# A nanobody against DNA polymerase III subunit chi

The target was DNA polymerase III subunit chi from Thiopseudomonas alkaliphila.

Target sequence: MRVEFYVLPSQDNADRLRAACRLAVKAWRANWPTIIRCADEAEAETVNQLLWTFRSDCFIPHDLITENPQSPVLIASDHSLPNNQGLLISLHPTPYAEPNHFSRIIEIVNQAPNTLQQCRQNFVHYRKLQLNPQRVEL

Starting nanobody, numbered sequentially along the chain: EVQLVESGGGLVQAGESLRLSCAASGSTFPIKIGGWYRQPPGKQREGVAAIFSDGSTDYAESVKGRFAISKANAKNTVYLQMNSLRPEDTAVYYCKVYIGKTNYWGQGTQVTVSS

Folding the sequences together gives this model.
């Protein structure tokens, strides 16, 4: 399993959401099951609308996890997530309780102070689980 | 419960036109986003066109200029006008709509374009 923190240079949350969508498109093209985990229902609604409009790539099929849990790209918030051994893209402030459901976890962070603080806490959490988290500056 | 009724598919010759319809029933909420996806034989389902609550539209590059998406809010219906059809447009076409806080998919309608 790989845990990575993708660190964006801006403080704008819209850039985090767009980065999550770009990663989801790449994963879909590689036939990886993908879940975007949002902080709450409002963020999930925003990500759902972005995946409808994401003009840099084709419109990928996507569903909210409550609609069609078999979809190749799922959007969730505080839901239980299936063990699909795929990619978890996290916008959520805290780690998912069962990281072993996934073969890869990417936390998307930026320079906003609250997001950086959450990132440090989540990084320590994964390190205590011996998942060897890595930072990737973007 | 929301139900989608798709219609307008069929067999046509290259260069001809078809108009797909997708009517949503069972909801008091309007369609916020309407769209069409397609699944060509042996390929993954791909997006074709979307229309948003403000009337703006987006298209896959392969259909831009040939296809036009529209909606009739009073009828809760989304349309896809497909002009200058090509054999590579052959696919099962699926309506997808975002109503309330939920996406819904149609059952699909076959479009076959012969050369």

All structures and binding effects here are model predictions, and experiments might show something different.

## The binder's CDR loops

The first mutant combined Asp58Asn in CDR2 with Asn103Leu in CDR3, and its predicted affinity was far lower than that of the starting template. Asp58 had rested against target Phe59, while Asn103 had hydrogen-bonded to target Asn48, Trp52 and Glu67. The mutant could not be placed reliably on the target. Leucine cannot form side-chain hydrogen bonds, a plausible cause, although either substitution could have been responsible.

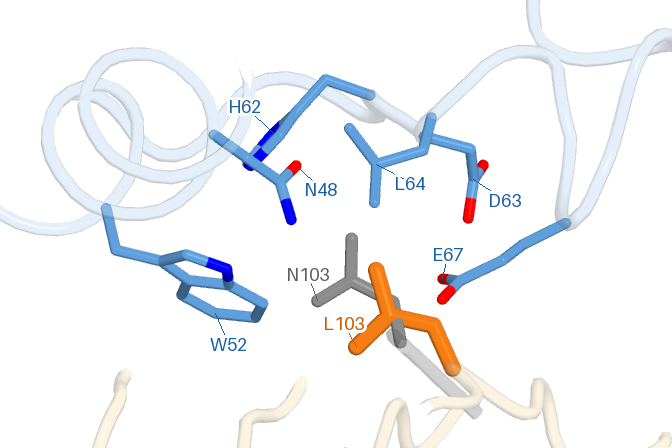
Asn103Leu near target Asn48, Trp52 and Glu67, with the old side chain gray, the new one orange and target residues blue. Each close-up shows one of several predicted models, with close polar atoms joined by dashes; the text follows the consensus of the predictions, so the two can differ.

Gly34Leu, Asp58Leu and Lys96Ile together were predicted to be neutral, so the template stayed. Leu34 made no lasting contact, and Leu58 touched target Ser56 as well as Phe59. Ile96 still lay against target Trp52 but lacked the lysine's hydrogen bonds to His62. Elsewhere, binder Tyr37 gained hydrogen bonds to the target backbone, while Asn103 lost those to Glu67. Gains and losses may have cancelled.

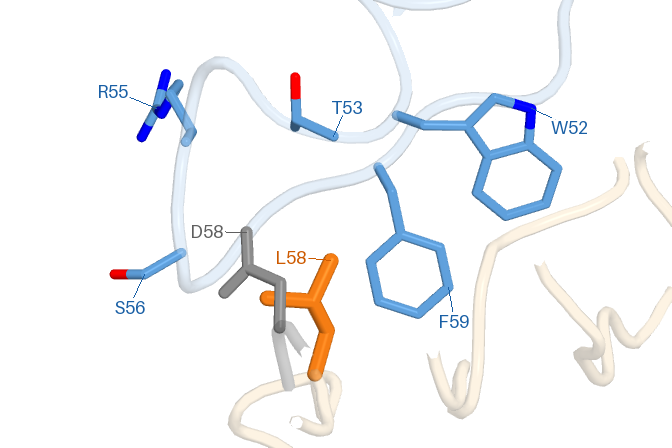
Asp58Leu beside target Ser56 and Phe59.

Pairing Gly35Val with Tyr98Lys was predicted to diminish binding sharply, and the mutant was dropped. Gly35 had only grazed target Trp52, whereas Tyr98 had packed against Gln49 and Trp52. No dependable structure emerged to show whether crowding by valine or the exchange of a ring for a positive charge mattered more.

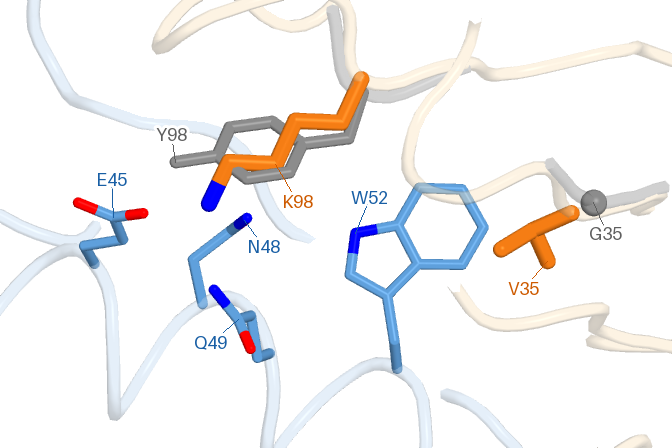
Tyr98Lys and Gly35Val near target Gln49 and Trp52, with the mutant laid onto the template's pose.

Ala50Tyr alone, in CDR2, was predicted to be strongly deleterious and was also discarded. The alanine had just reached target Trp52, and the mutant's placement was uncertain. There was probably too little room here for an aromatic ring.

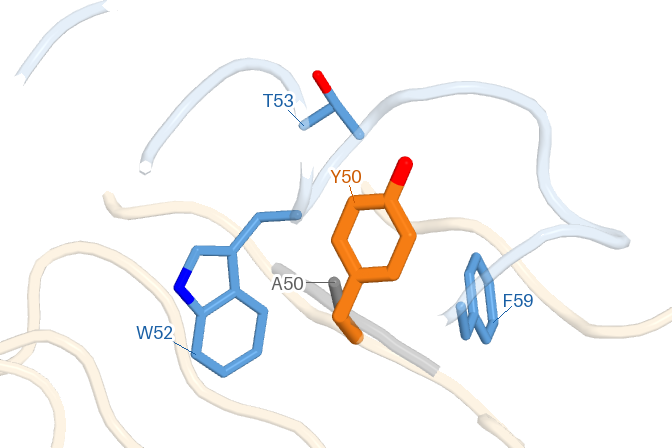
Ala50Tyr beside target Trp52, Thr53 and Phe59.

## The target loops around Phe59 and His62

With Asp58Lys and Asn103Ser, predicted affinity was higher, and this mutant became the template. Lys58 kept the contact with target Phe59, added Ser56, and hydrogen-bonded to the backbone of Trp52 and Arg55. Lysine suits such a site because its carbon chain can lie along a ring while its amino group reaches backbone carbonyls, to which aspartate cannot donate hydrogen bonds. Ser103 still bonded to target Glu67 but not to Asn48 or Trp52. The lysine thus seemed the likelier source of the gain, though it was not tested alone.

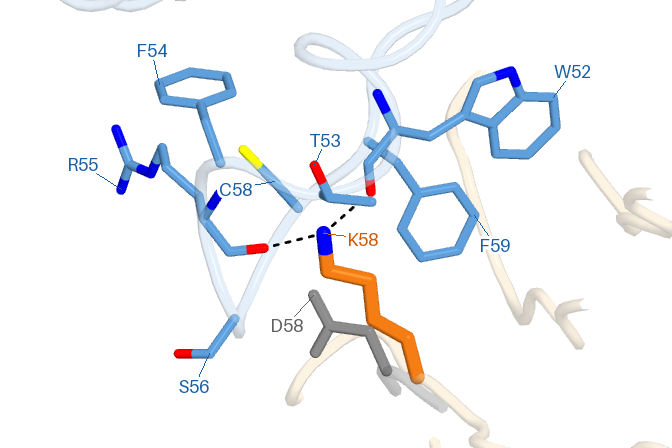
Asp58Lys among target Trp52, Arg55, Ser56 and Phe59.

The next mutant carried Ile33Phe, Ala50Gly and Lys58Gln. Its predicted affinity was much lower, and it was set aside with no credible bound structure. In the template, Ile33 and Ala50 both leaned on target Trp52, and Ala50 also met Phe59. Extra bulk at 33, a missing methyl group at 50 or a shorter, uncharged side chain at 58 could each have spoiled the fit.

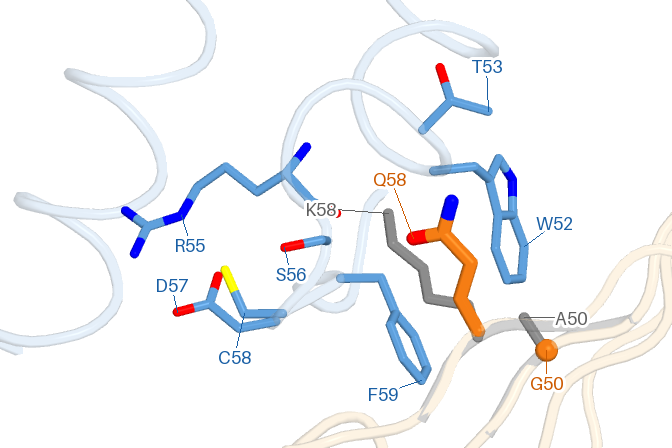
Lys58Gln and Ala50Gly near target Trp52, Arg55 and Phe59, with the mutant superimposed on the template's pose.

Ile33Phe, now joined by Lys96Tyr and Ser103Lys, was predicted to be highly deleterious, leaving the template unchanged. Lys96 had packed on target Trp52, bonded to the His62 backbone and formed a salt bridge with Asp63, which tyrosine cannot do. Ser103 had bonded to target Glu67. Again the pose was unreliable; the recurring Phe33 was a suspect but was never isolated.

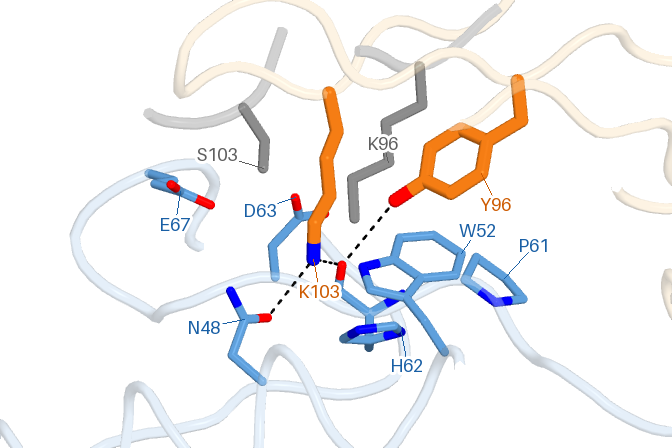
Ser103Lys and Lys96Tyr near target Trp52, His62, Asp63 and Glu67.

## The target helix at Gln49

Thr28Asp, Lys32Arg and Tyr98Gln were together predicted to boost binding, and all were carried forward. Binder position 28 made no persistent target contact before or after. Lys32 had made none either, and Tyr98 now only brushed target Gln49, whereas Arg32 and Gln98 both hydrogen-bonded to it. A glutamine amide can both donate and accept hydrogen bonds, so these polar partners may have suited Gln49 better than a loosely placed ring.

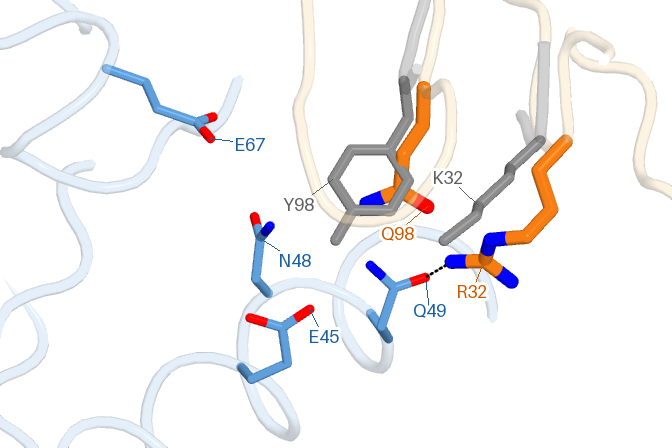
Tyr98Gln and Lys32Arg near target Glu45, Asn48 and Gln49.

## Between target Trp52 and Glu67

Adding Phe29Ser and Ser103Tyr was predicted to be beneficial and gave the next template. Neither residue at binder position 29 engaged the target consistently. Ser103 had by now only a faint contact with target Glu67, while Tyr103 bonded to it through its own backbone and both packed against and hydrogen-bonded to Trp52. That extra reach may explain the gain, although an indirect effect of Ser29 could not be excluded.

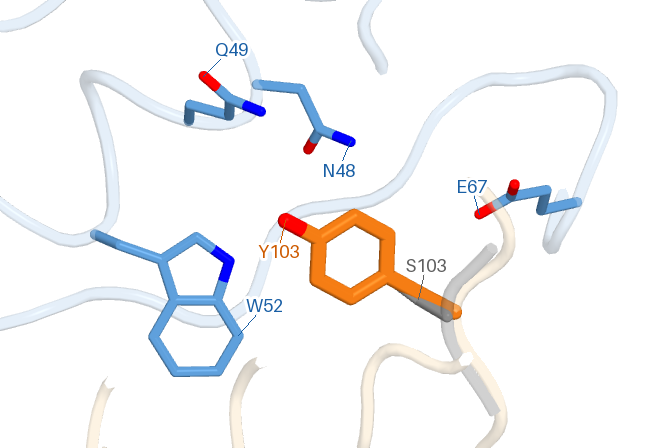
Ser103Tyr among target Asn48, Trp52 and Glu67.

Tyr103Asn restored the starting residue, and predicted affinity was far lower, so tyrosine stayed. Asn103 kept the backbone bond to target Glu67 and bonded to Asn48, but no longer engaged Trp52 as it had in the starting design. Binder Lys96 also lost its salt bridge to target Asp63. A new one between binder Lys101 and target Glu45 apparently did not compensate.

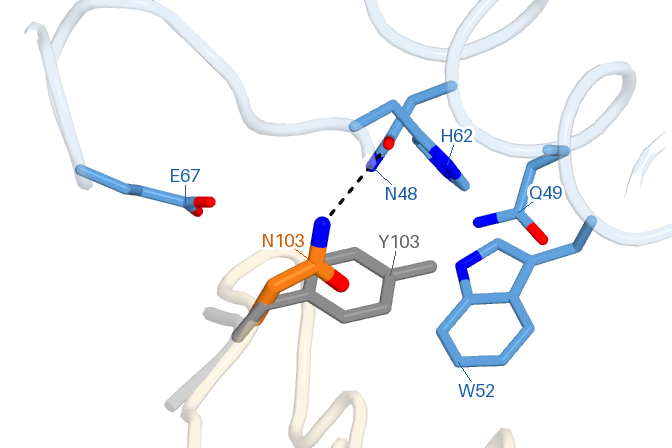
Tyr103Asn near target Asn48, Trp52 and Glu67.

The combination of Phe52Leu, Tyr59Leu and Tyr103Arg was predicted to diminish binding and was not kept. Arg103 formed salt bridges with target Glu45 and Glu67 but gave up Trp52. Binder Leu52 retained target Thr53 yet also lost Trp52, as did binder Tyr37; position 59 remained peripheral. The new charge pairs seemingly could not make up for leaving the tryptophan less covered.

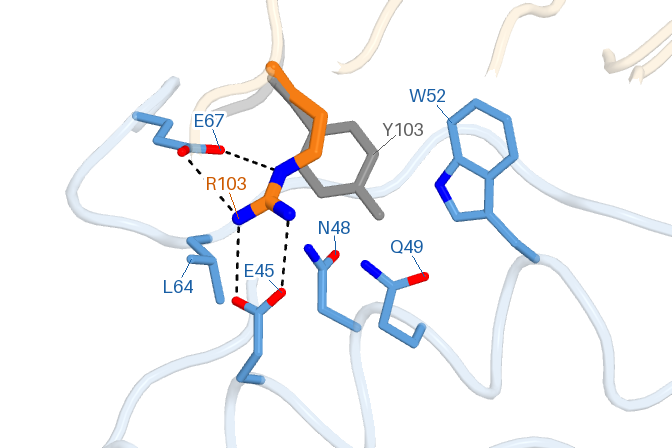
Tyr103Arg near target Glu45, Trp52 and Glu67.

Predicted affinity was higher with Tyr103Gln alone, which became the template. Like tyrosine, glutamine packed against and hydrogen-bonded to target Trp52 and kept the backbone bond to Glu67, so a ring was evidently unnecessary. Binder Tyr37 gained packing and a hydrogen bond to the backbone at target Ile60. Binder Gln98 recovered a lapsed bond to target Gln49, although it had also done so in the Asn103 and Arg103 mutants. The slimmer, flexible glutamine may have let the surrounding interface settle better.

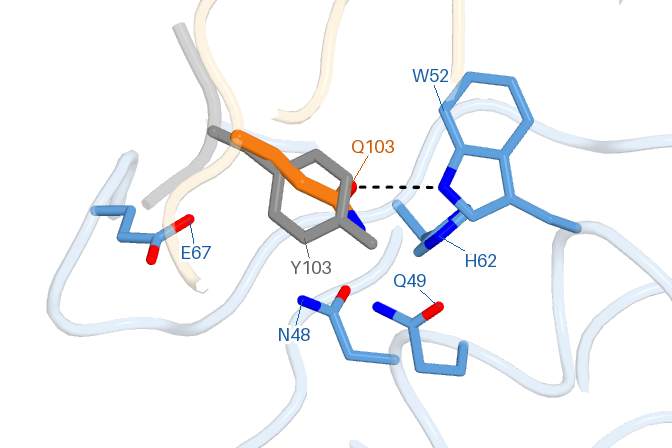
Tyr103Gln among target Asn48, Gln49, Trp52 and Glu67.

## The binder surface around target Trp52

Ile33Val, the removal of a single carbon in CDR1, was predicted to be strongly deleterious, and isoleucine was retained. Valine still touched target Trp52, and the only contact lost was the bond from binder Tyr37 to the Ile60 backbone. The contacts did not explain so large an effect, though the packing may have loosened.

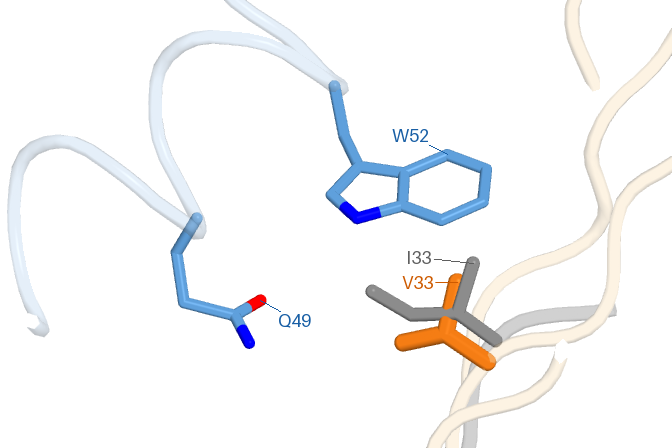
Ile33Val beside target Gln49 and Trp52.

For Phe52Leu with Lys96Arg, predicted affinity was lower, and the template stood. Arg96 reproduced the lysine's contacts with target Trp52, His62 and Asp63. Binder Leu52 this time held target Trp52 but lost Thr53, and binder Tyr37 again lost its bond to Ile60. In both mutants containing it, leucine covered only part of what phenylalanine had spanned, making it the likelier cause.

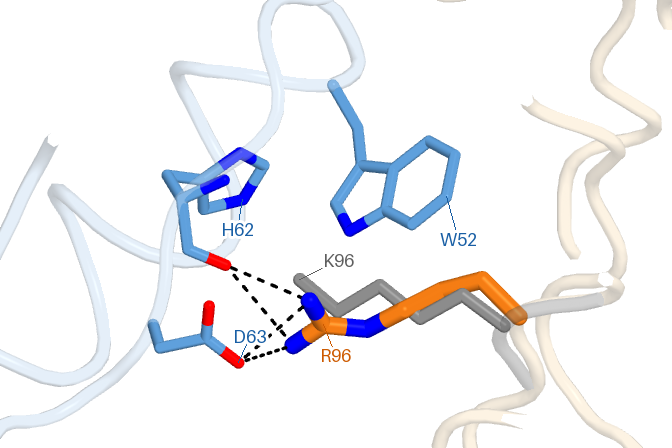
Lys96Arg near target Trp52, His62 and Asp63.

Gly35Asn, Ala50Leu and Tyr59Gly together were predicted to diminish binding greatly and were not adopted. Asn35 and Leu50 both pressed against target Trp52, but position 50 lost target Phe59, and binder position 59 stayed marginal. Binder Tyr37 and Phe52 lost their packing on Trp52, and Lys58 bonded to the backbone of target Thr53 instead of Trp52. The larger side chains may have displaced the tryptophan from its established partners.

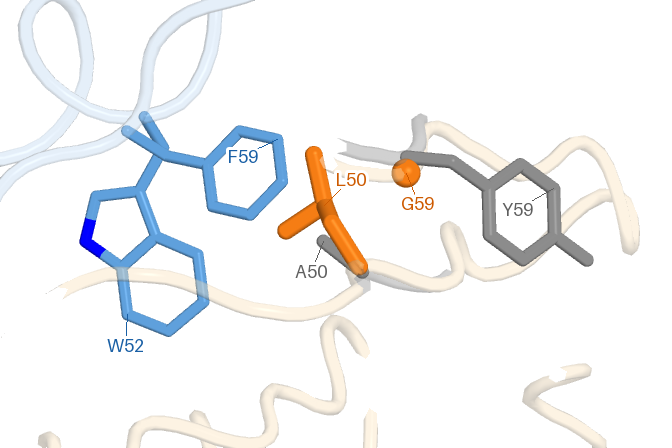
Ala50Leu and Tyr59Gly near target Trp52 and Phe59.

## The interface as a whole

The best design was the Tyr103Gln template, which differed from the start by Thr28Asp, Phe29Ser, Lys32Arg, Asp58Lys, Tyr98Gln and Asn103Gln. Its predicted affinity was far higher than the start's, and its interface was modelled with confidence.

Final sequence: EVQLVESGGGLVQAGESLRLSCAASGSDSPIRIGGWYRQPPGKQREGVAAIFSDGSTKYAESVKGRFAISKANAKNTVYLQMNSLRPEDTAVYYCKVQIGKTQYWGQGTQVTVSS

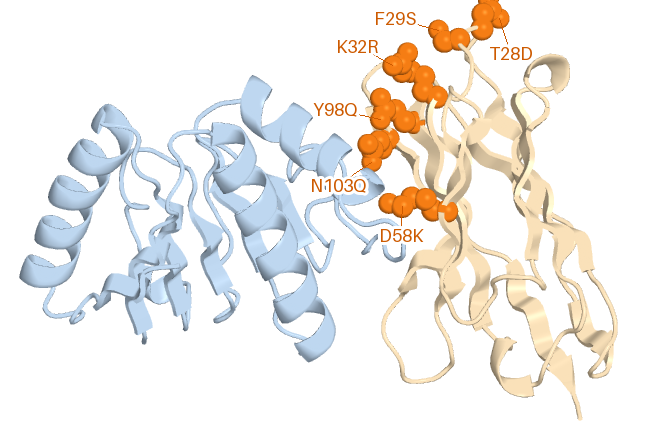
The final complex, with the target pale blue, the binder pale orange and side chains that differ from the start as orange spheres.

The predictions favored a binder that enclosed target Trp52 closely, using isoleucine at 33, a small alanine at 50, and aromatic Tyr37 and Phe52. At 103 they favored a side chain able both to pack on and hydrogen-bond to that tryptophan, with glutamine ahead of tyrosine.

Around this core, they favored long polar side chains: Lys58 reaching the target backbone at Trp52 and Arg55, and Gln98 facing target Gln49. Lys96 paired with target Asp63, although a mutant with isoleucine there was neutral. The unchanged framework completed the interface, with Gln44 on target Trp28 and Asn31, and Trp105 on target Pro61 and Asp63.

The predictions argued against added bulk at binder positions 35 and 50, resizing Ile33, shrinking Phe52, and trading Trp52 contact for salt bridges at the edge. Of these warnings, only Ala50Tyr and Ile33Val were tested as single substitutions; the rest were inferred from combined mutants.